Side-chain substitutions in a minibinder against Ribonuclease VapC

A phenylalanine on a helix of Ribonuclease VapC marks the site studied here, with aliphatic side chains, a lysine, an arginine and a histidine around it. The binder is a helical miniprotein of 77 residues. All structures and outcomes are computed, and no experiment supports them.

Target sequence: MPVRVVDASALGALVFGEPKAEEMVKALSNGPLVAPALLWFELASICLRKLMSYPKQTDQILKAFRFGTHLSVEMVEVDHSAVIELATEVGLTTYDASYLWLAIHLSAELVTLDRKLRKAAAGFMKKPG

Starting binder: MSEEEAKELLKKLKEVRDSDLSEEEKKEKYVELFKKFGKGSPYYNLYLVAESNPDFVDYVIDDLEKSLEKAEEERRR

The predicted pose of the binder on its target:
Amino acid sequence: MPVRVVDASALGALVFGEPKAEEMVKALSNGPLVAPALLWFELASICLRKLMSYPKQTDQILKAFRFGTHLSVEMVEVDHSAVIELATEVGLTTYDASYLWLAIHLSAELVTLDRKLRKAAAGFMKKPG
Amino acid sequence: MSEEEAKELLKKLKEVRDSDLSEEEKKEKYVELFKKFGKGSPYYNLYLVAESNPDFVDYVIDDLEKSLEKAEEERRR
């Protein structure tokens, strides 16, 4: 089963039951998951925004986050200097470039719902000749 | 999910967990149960991704037990 890099948009859709959740189940079910440690900081930020938007669903949202922490996502360190270079080259934030760098470094598919990041990843995965 | 749906899901999850079914048969039964009672919730989506983690169903069972205890306490107030 091939390794997949997952970002917060993809994992958040799954964890919090967003409209794309079923697509993310399919994308994330077929192998080990890895991510930079940044993933959980971003997922917590998504959780906070949902709490602010849906205050009457606080218990459900917090439960979803806690259950999400039981997914086996291996945290992998990134080369921050290489991440900066990549971010500059592609016009991404360093947050997004951390996921992209890791996917390139591991030759792994990047699972993301962020269209800019998905497009950038597609360009790099097709370049190796 | 309603309190009655939660009670029924909890009962059925324990029945599957404690059954003599193979691990593959248990996985199929868990998917059916989460589809019936939990679609659109973290239980269903997370189970499908975490199905290789045998501890996940135990976490759901524990969470359902705690949630039902909390609901009973709130009715007493």
């Amino acid at each position: 089963m091939p390794v997949r890099v997952v970002d917060a948009s993809a994992l958040g859709a799954l964890v919090f039951g967003e409209p794309k959740a079923e697509e993310m189940v399919k994308a994330l079910s077929n192998g080990p998951l890895v991510a930079p440690a940044l993933l959980w900081f971003e997922l917590a930020s998504i959780c906070l925004r949902k709490l602010m938007s849906y205050p009457k669903q606080t218990d459900q949202i917090l439960k979803a986050f806690r259950f999400g922490t039981h997914l086996s996502v291996e945290m992998v360190e990134v080369d921050h200097s290489a991440v900066i270079e990549l971010a500059t080259e592609v016009g991404l934030t360093t947050y997004d470039a951390s996921y992209l760098w890791l996917a390139i470094h591991l030759s792994a598919e990047l699972v993301t719902l962020d269209r800019k990041l998905r497009k950038a990843a597609a360009g790099f995965m097709k370049k190796p000749g | 999910m309603s309190e009655e749906e939660a009670k029924e899901l909890l009962k059925k999850l324990k029945e599957v967990r404690d059954s003599d079914l193979s691990e593959e048969e248990k996985k199929e039964k868990y998917v059916e149960l989460f589809k019936k009672f939990g679609k659109g919730s973290p239980y269903y989506n997370l189970y499908l991704v975490a199905e290789s983690n045998p501890d996940f169903v135990d976490y759901v069972i524990d969470d359902l037990e705690k949630s039902l205890e909390k609901a009973e306490e709130e009715r007493r107030r």

Each mutant is made from, and compared with, the best design so far, called the incumbent. Target residues are labelled as such, and all others belong to the binder.

The first mutant, Y44F + L48S, alters helix 3, where Y44 grazes target E22 and L48 rests on target V25. Predicted affinity is about the same, and the starting design stays. F44 still grazes target E22, while the small S48 only brushes target V25 and S29.

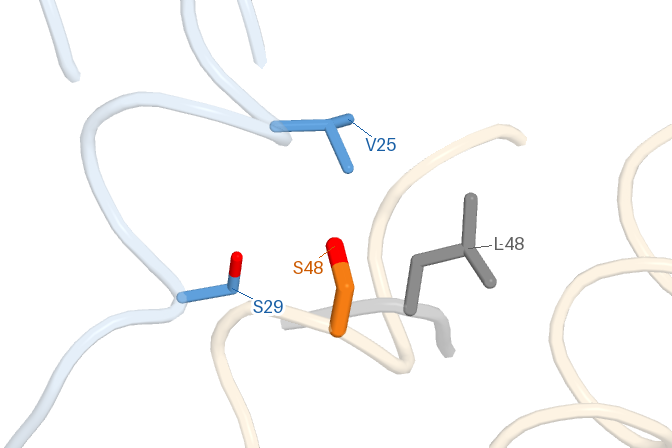
L48S beside target V25 and S29, with the old side chain gray, the new one orange and target residues blue. Throughout, dashed lines are the polar contacts of just the one model drawn; the text goes by what most predictions agree on, which may be fewer bonds.

S41G + S52V replaces serines in a loop and in helix 3, neither in steady contact with the target. The modelled interface improves greatly, and this mutant becomes the incumbent. V52 nestles against target L14, V25 and L28, and G41 brushes target Q60. The binder shifts: Y44 now meets target F16 and Q60 and hydrogen-bonds to the backbone of that phenylalanine, while N45 leaves target V25 and L46 leaves target L14 and V15. Burying valine in a nonpolar patch plausibly helps, although glycine's flexibility may also contribute.

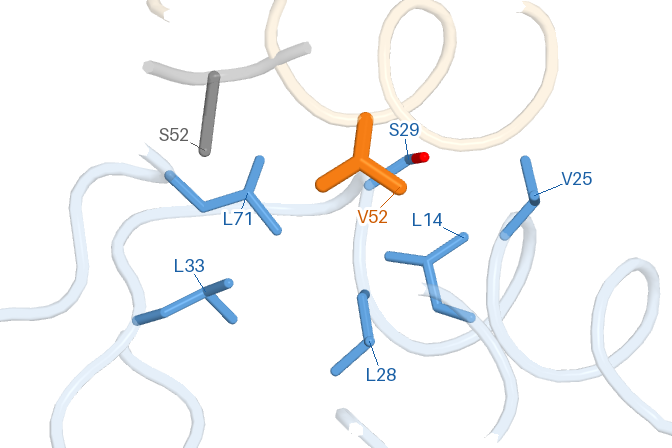
S52V near target L14, V25 and L28, with the old binder laid onto the new pose.

In L46P + V52A, both in helix 3, the original leucine touches target F67 and the valine touches target L14, V25 and L28. The mutant ranks far worse and cannot be placed reliably on the target. Proline may distort the helix, and alanine may underfill the patch.

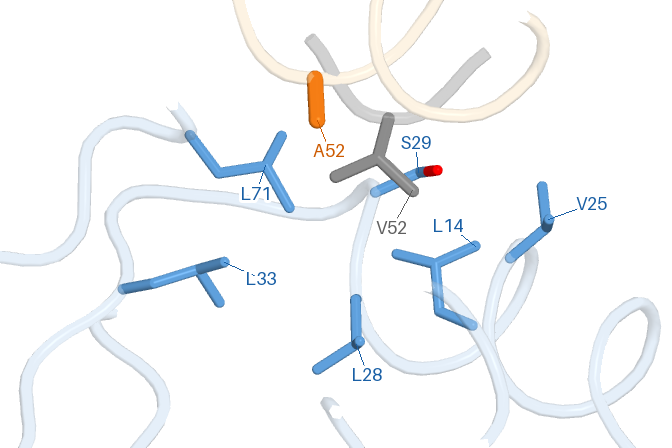
V52A near target L14, V25 and L28, laid onto the incumbent's pose.

Y44G + L46F replaces the tyrosine at target F16 and Q60 and the leucine at target F67. Predicted affinity is much lower, with no dependable binding geometry. Glycine cannot supply the tyrosine's contacts, and phenylalanine may crowd its neighbours.

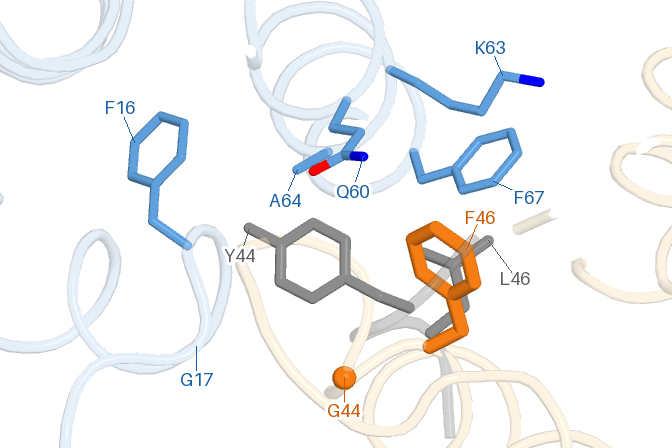
Y44G + L46F near target F16, Q60 and F67.

In helix 4, Y59L + V60S changes a tyrosine lying against target F67 and H70 and a valine against target F67. The modelled interface deteriorates sharply, leaving the binder's position uncertain. Reduced cover of the target's phenylalanine is one possible cause.

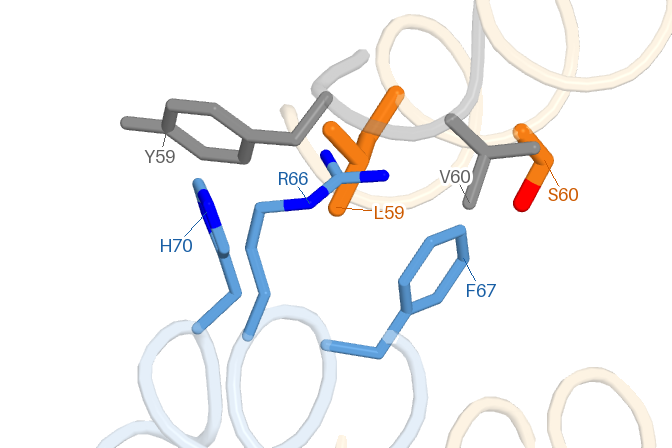
Y59L + V60S near target R66, F67 and H70.

Y44V changes only the tyrosine that touches target Q60 and bonds to the backbone of target F16. It is predicted to weaken binding greatly, and no convincing complex emerges. Y44 thus matters in the shifted pose, probably because it has a reach and a hydroxyl that valine lacks.

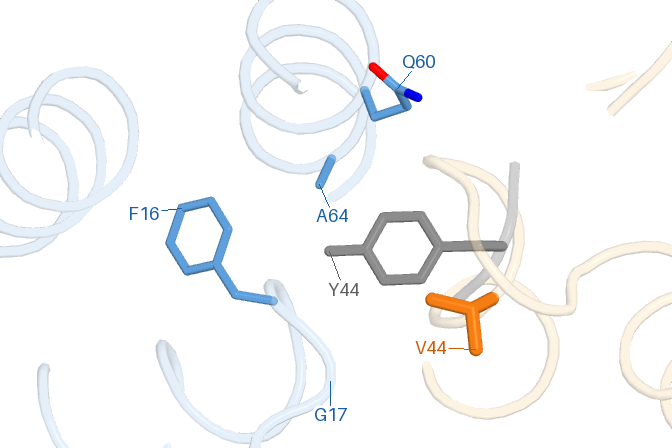
Y44V near target F16, G17 and Q60.

L46I swaps the leucine on target F67 for its isomer. This ranks far worse, without a trustworthy pose. Since size and hydrophobicity barely change, the position seems sensitive to shape, with isoleucine branching closer to the backbone.

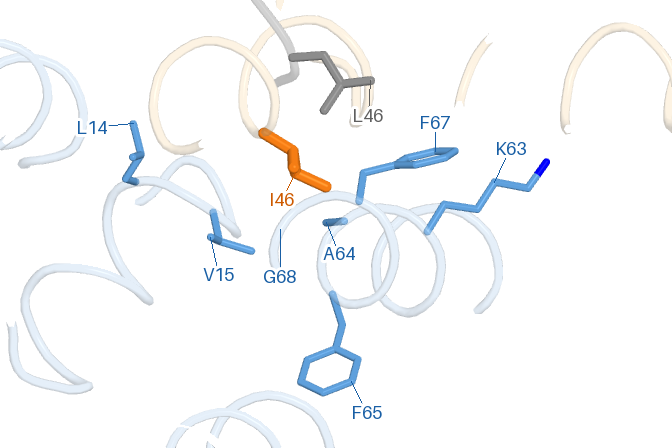
L46I near target V15, A64 and F67, laid onto the incumbent's pose.

V49M + D55S alters a helix 3 valine touching target L71 and a loop aspartate hydrogen-bonded to target S72. Predicted affinity is higher, and both substitutions carry forward. M49 reaches target L14, V15, F67 and L71, S55 bonds to the backbone of target H70 and S72, and F56 gains contact with target H70 and L71. The long, flexible methionine probably fills nonpolar space beyond valine's reach, but its effect cannot be separated from the serine's.

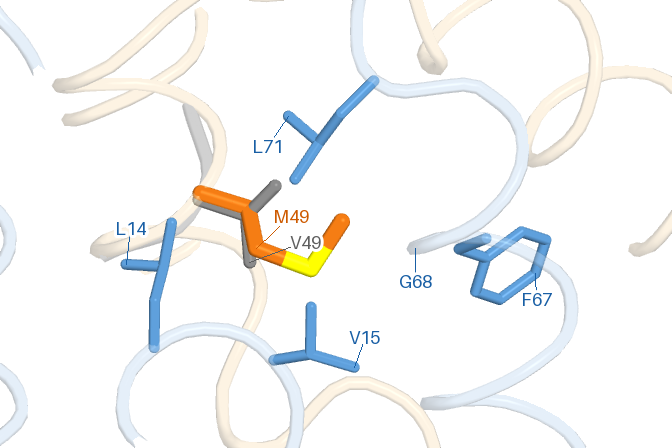
V49M among target L14, V15, F67 and L71.

Y59L + V60I returns to the tyrosine on target F67 and H70 and the valine on target F67. The modelled interface deteriorates markedly. L59 keeps only target H70, while I60 stays on target F67. Farther away, Y43 leaves target F67, Y44 trades target F16 for a hydrogen bond to target E22, and L48 also meets that glutamate. These distant changes may explain the loss.

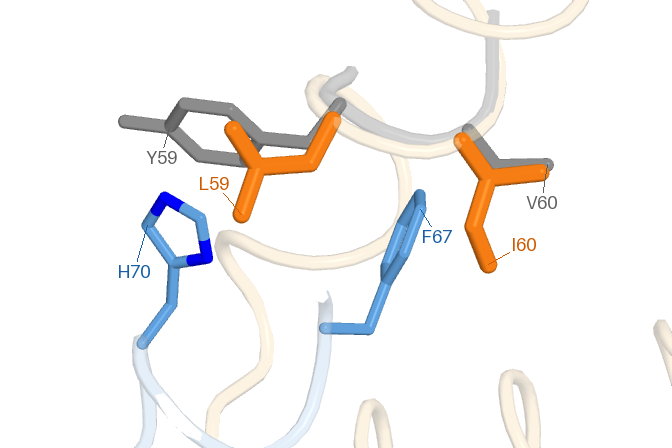
Y59L + V60I near target F67 and H70, with the old binder laid onto the new pose.

Y43N + Y44F replaces adjacent helix 3 tyrosines, the first against target F67, the second against target F16 and Q60. The pair is predicted to weaken binding substantially. N43 merely grazes target K63, and F44, lacking the hydroxyl for the backbone bond, has no stable contact. S55 loses its backbone bonds as N53 engages target L71 and S72. Either substitution could be responsible.

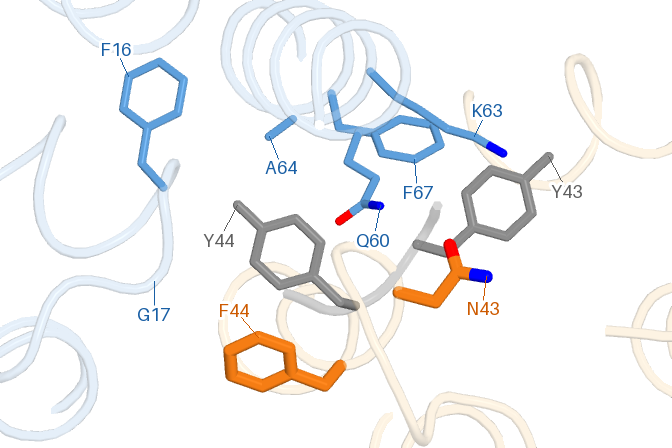
Y43N + Y44F near target F16, Q60, K63 and F67.

N53S + Y59N changes a loop asparagine that brushes target L71 and S72, along with the tyrosine on target F67 and H70. The result ranks far worse. S53 bonds to target S72 and Y47 to target E22, but N59 retains only target H70, Y44 no longer packs against target F16, and S55 loses its bond to target S72. The new hydrogen bonds apparently do not repay these losses.

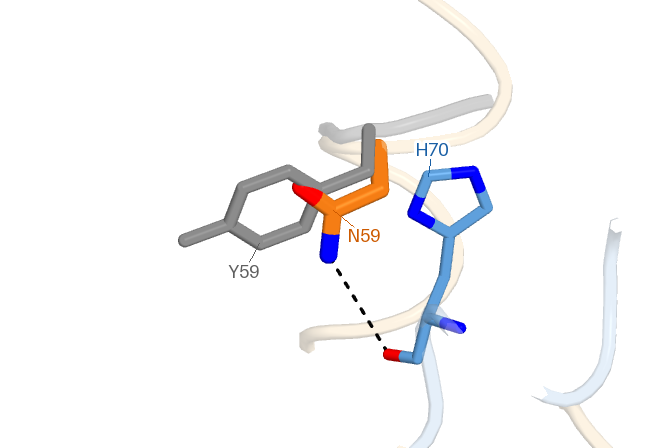
Y59N beside target H70, with the old binder laid onto the new pose.

With L48E + Y59F, the residues replaced touch target V25 and target F67 and H70, respectively. Predicted affinity is far lower, and the pose is unresolved. A charge beside the target's valine may be unfavorable, though loss of the tyrosine hydroxyl is not excluded as a cause.

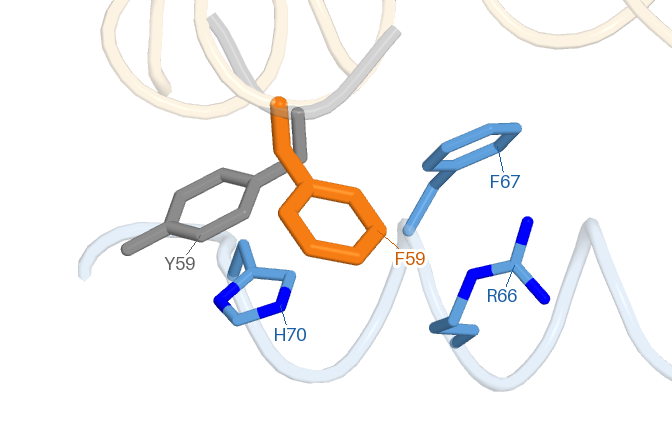
Y59F near target R66, F67 and H70, laid onto the incumbent's pose.

E51D + D63A shortens a helix 3 glutamate lying on target V25 and removes a helix 4 aspartate that touches target F67 and forms salt bridges with target K63 and R66. The modelled interface deteriorates severely, with no reliable placement. Alanine cannot pair with those charges, a likely cost, and D51 may fall short of the valine.

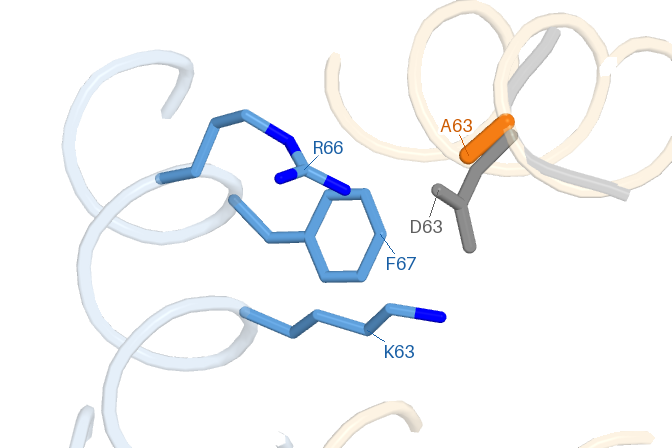
D63A near target K63, R66 and F67, laid onto the incumbent's pose.

F56L replaces a helix 4 ring that contacts target F67, H70 and L71. The ranking is essentially unchanged, so the incumbent remains. L56 keeps only target F67, and S55 loses its backbone bonds. New contacts may compensate: L48 with target E22, V52 with target L71, and N53 with the backbone of target H70.

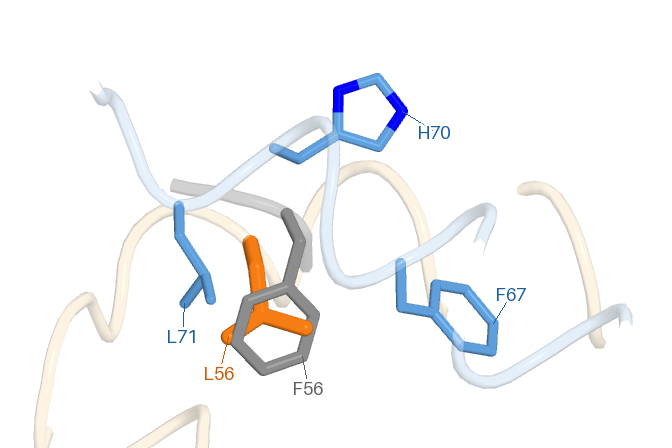
F56L near target F67, H70 and L71.

Y59E puts an acid in place of the tyrosine on target F67 and H70. It is predicted to strengthen binding and becomes the incumbent. E59 preserves both contacts and adds a salt bridge to target R66, which D62 now also engages. Glutamate's methylenes probably supply packing while its charge complements the arginine, a combination that leucine, asparagine and phenylalanine cannot offer.

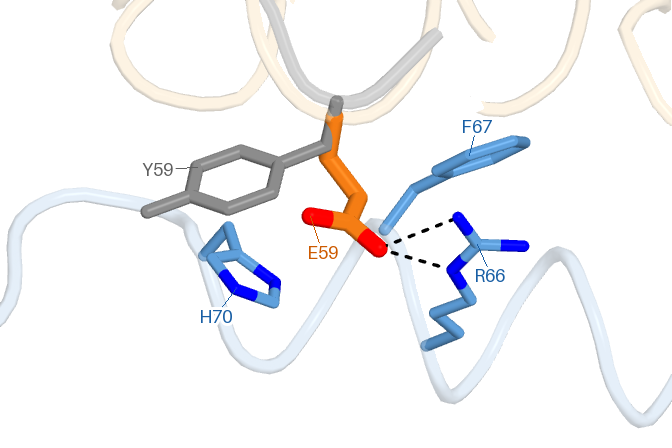
Y59E near target R66, F67 and H70.

S67Q lengthens a helix 4 serine that grazes target K63. Predicted affinity holds about level, and the substitution is not kept. N45 gains a bond to the backbone of target L14, but Q67 still only skims the lysine, suggesting a peripheral position.

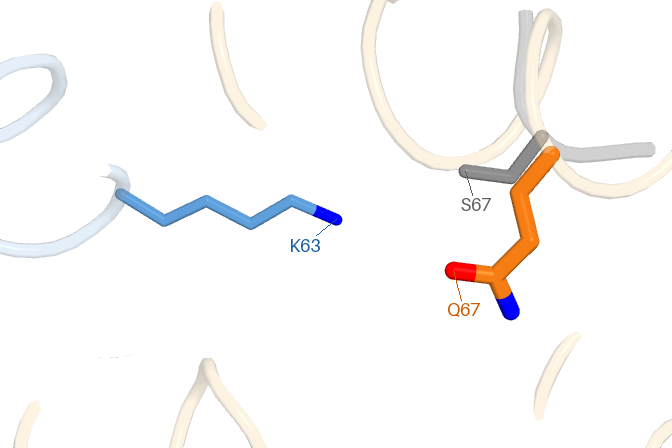
S67Q beside target K63.

L48I + V60I introduces isoleucines where leucine touches target V25 and valine touches target F67. This mutant ranks far worse and yields no credible pose. Altered branching or added bulk may spoil the fit. Both mutants containing V60I fare badly, but neither isolates it.

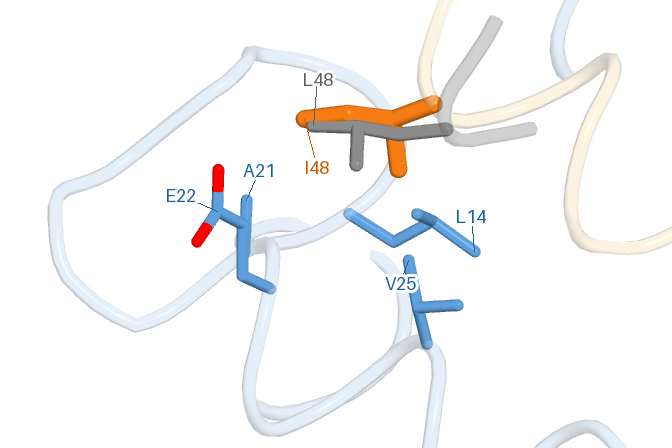
L48I near target L14, A21, E22 and V25.

L48S, now alone, replaces the leucine on target V25. The modelled interface deteriorates. S48 only brushes target L14 and V25, although N45 gains contacts with target L14 and G17. Lost nonpolar packing is the likely cost. The same substitution is tolerated alongside Y44F in the starting design, so its effect may depend on the pose.

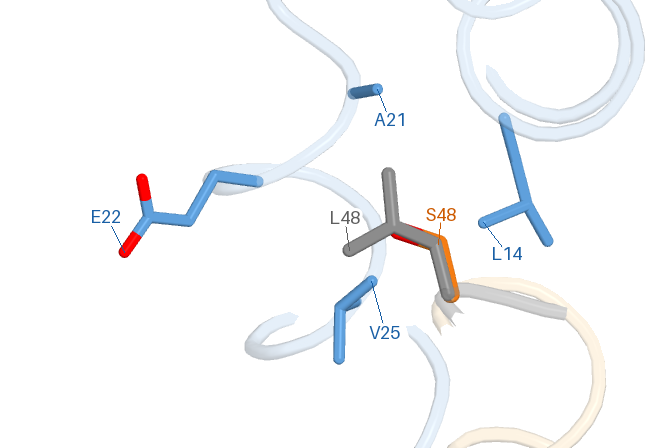
L48S near target L14, A21, E22 and V25.

The best design overall carries S41G + V49M + S52V + D55S + Y59E. It ranks far better than the start, and its interface is predicted with confidence.

Final binder: MSEEEAKELLKKLKEVRDSDLSEEEKKEKYVELFKKFGKGGPYYNLYLMAEVNPSFVDEVIDDLEKSLEKAEEERRR

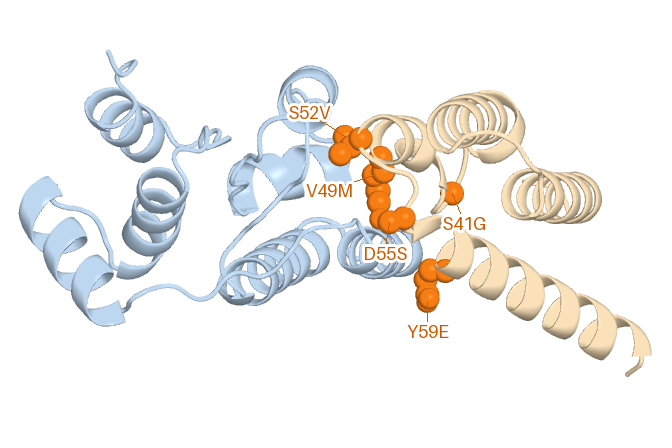
The final complex, with the target pale blue, the binder pale orange and side chains that differ from the start as orange spheres.

The predictions favor a closely fitted nonpolar core. Y43, L46, F56 and V60 surround target F67, with leucine tolerated at position 56. A long M49 and a compact V52 cover the patch formed by target L14, V25, L28 and L71, helped by L48. At the edges, the models favor hydrogen bonds to the target's backbone, from Y44 to target F16 and from S55 to target H70 and S72, while the backbone of G41 bonds to target Q60. Acids at binder positions 59, 62 and 63 complement target R66, and D63 also pairs with target K63.

The clearest substitutions to avoid are Y44V, L46I and L48S, each predicted to weaken binding on its own. Paired substitutions argue more tentatively against shrinking Y43 or V52, changing V60, removing the charge of D63, or placing leucine, asparagine or phenylalanine at position 59.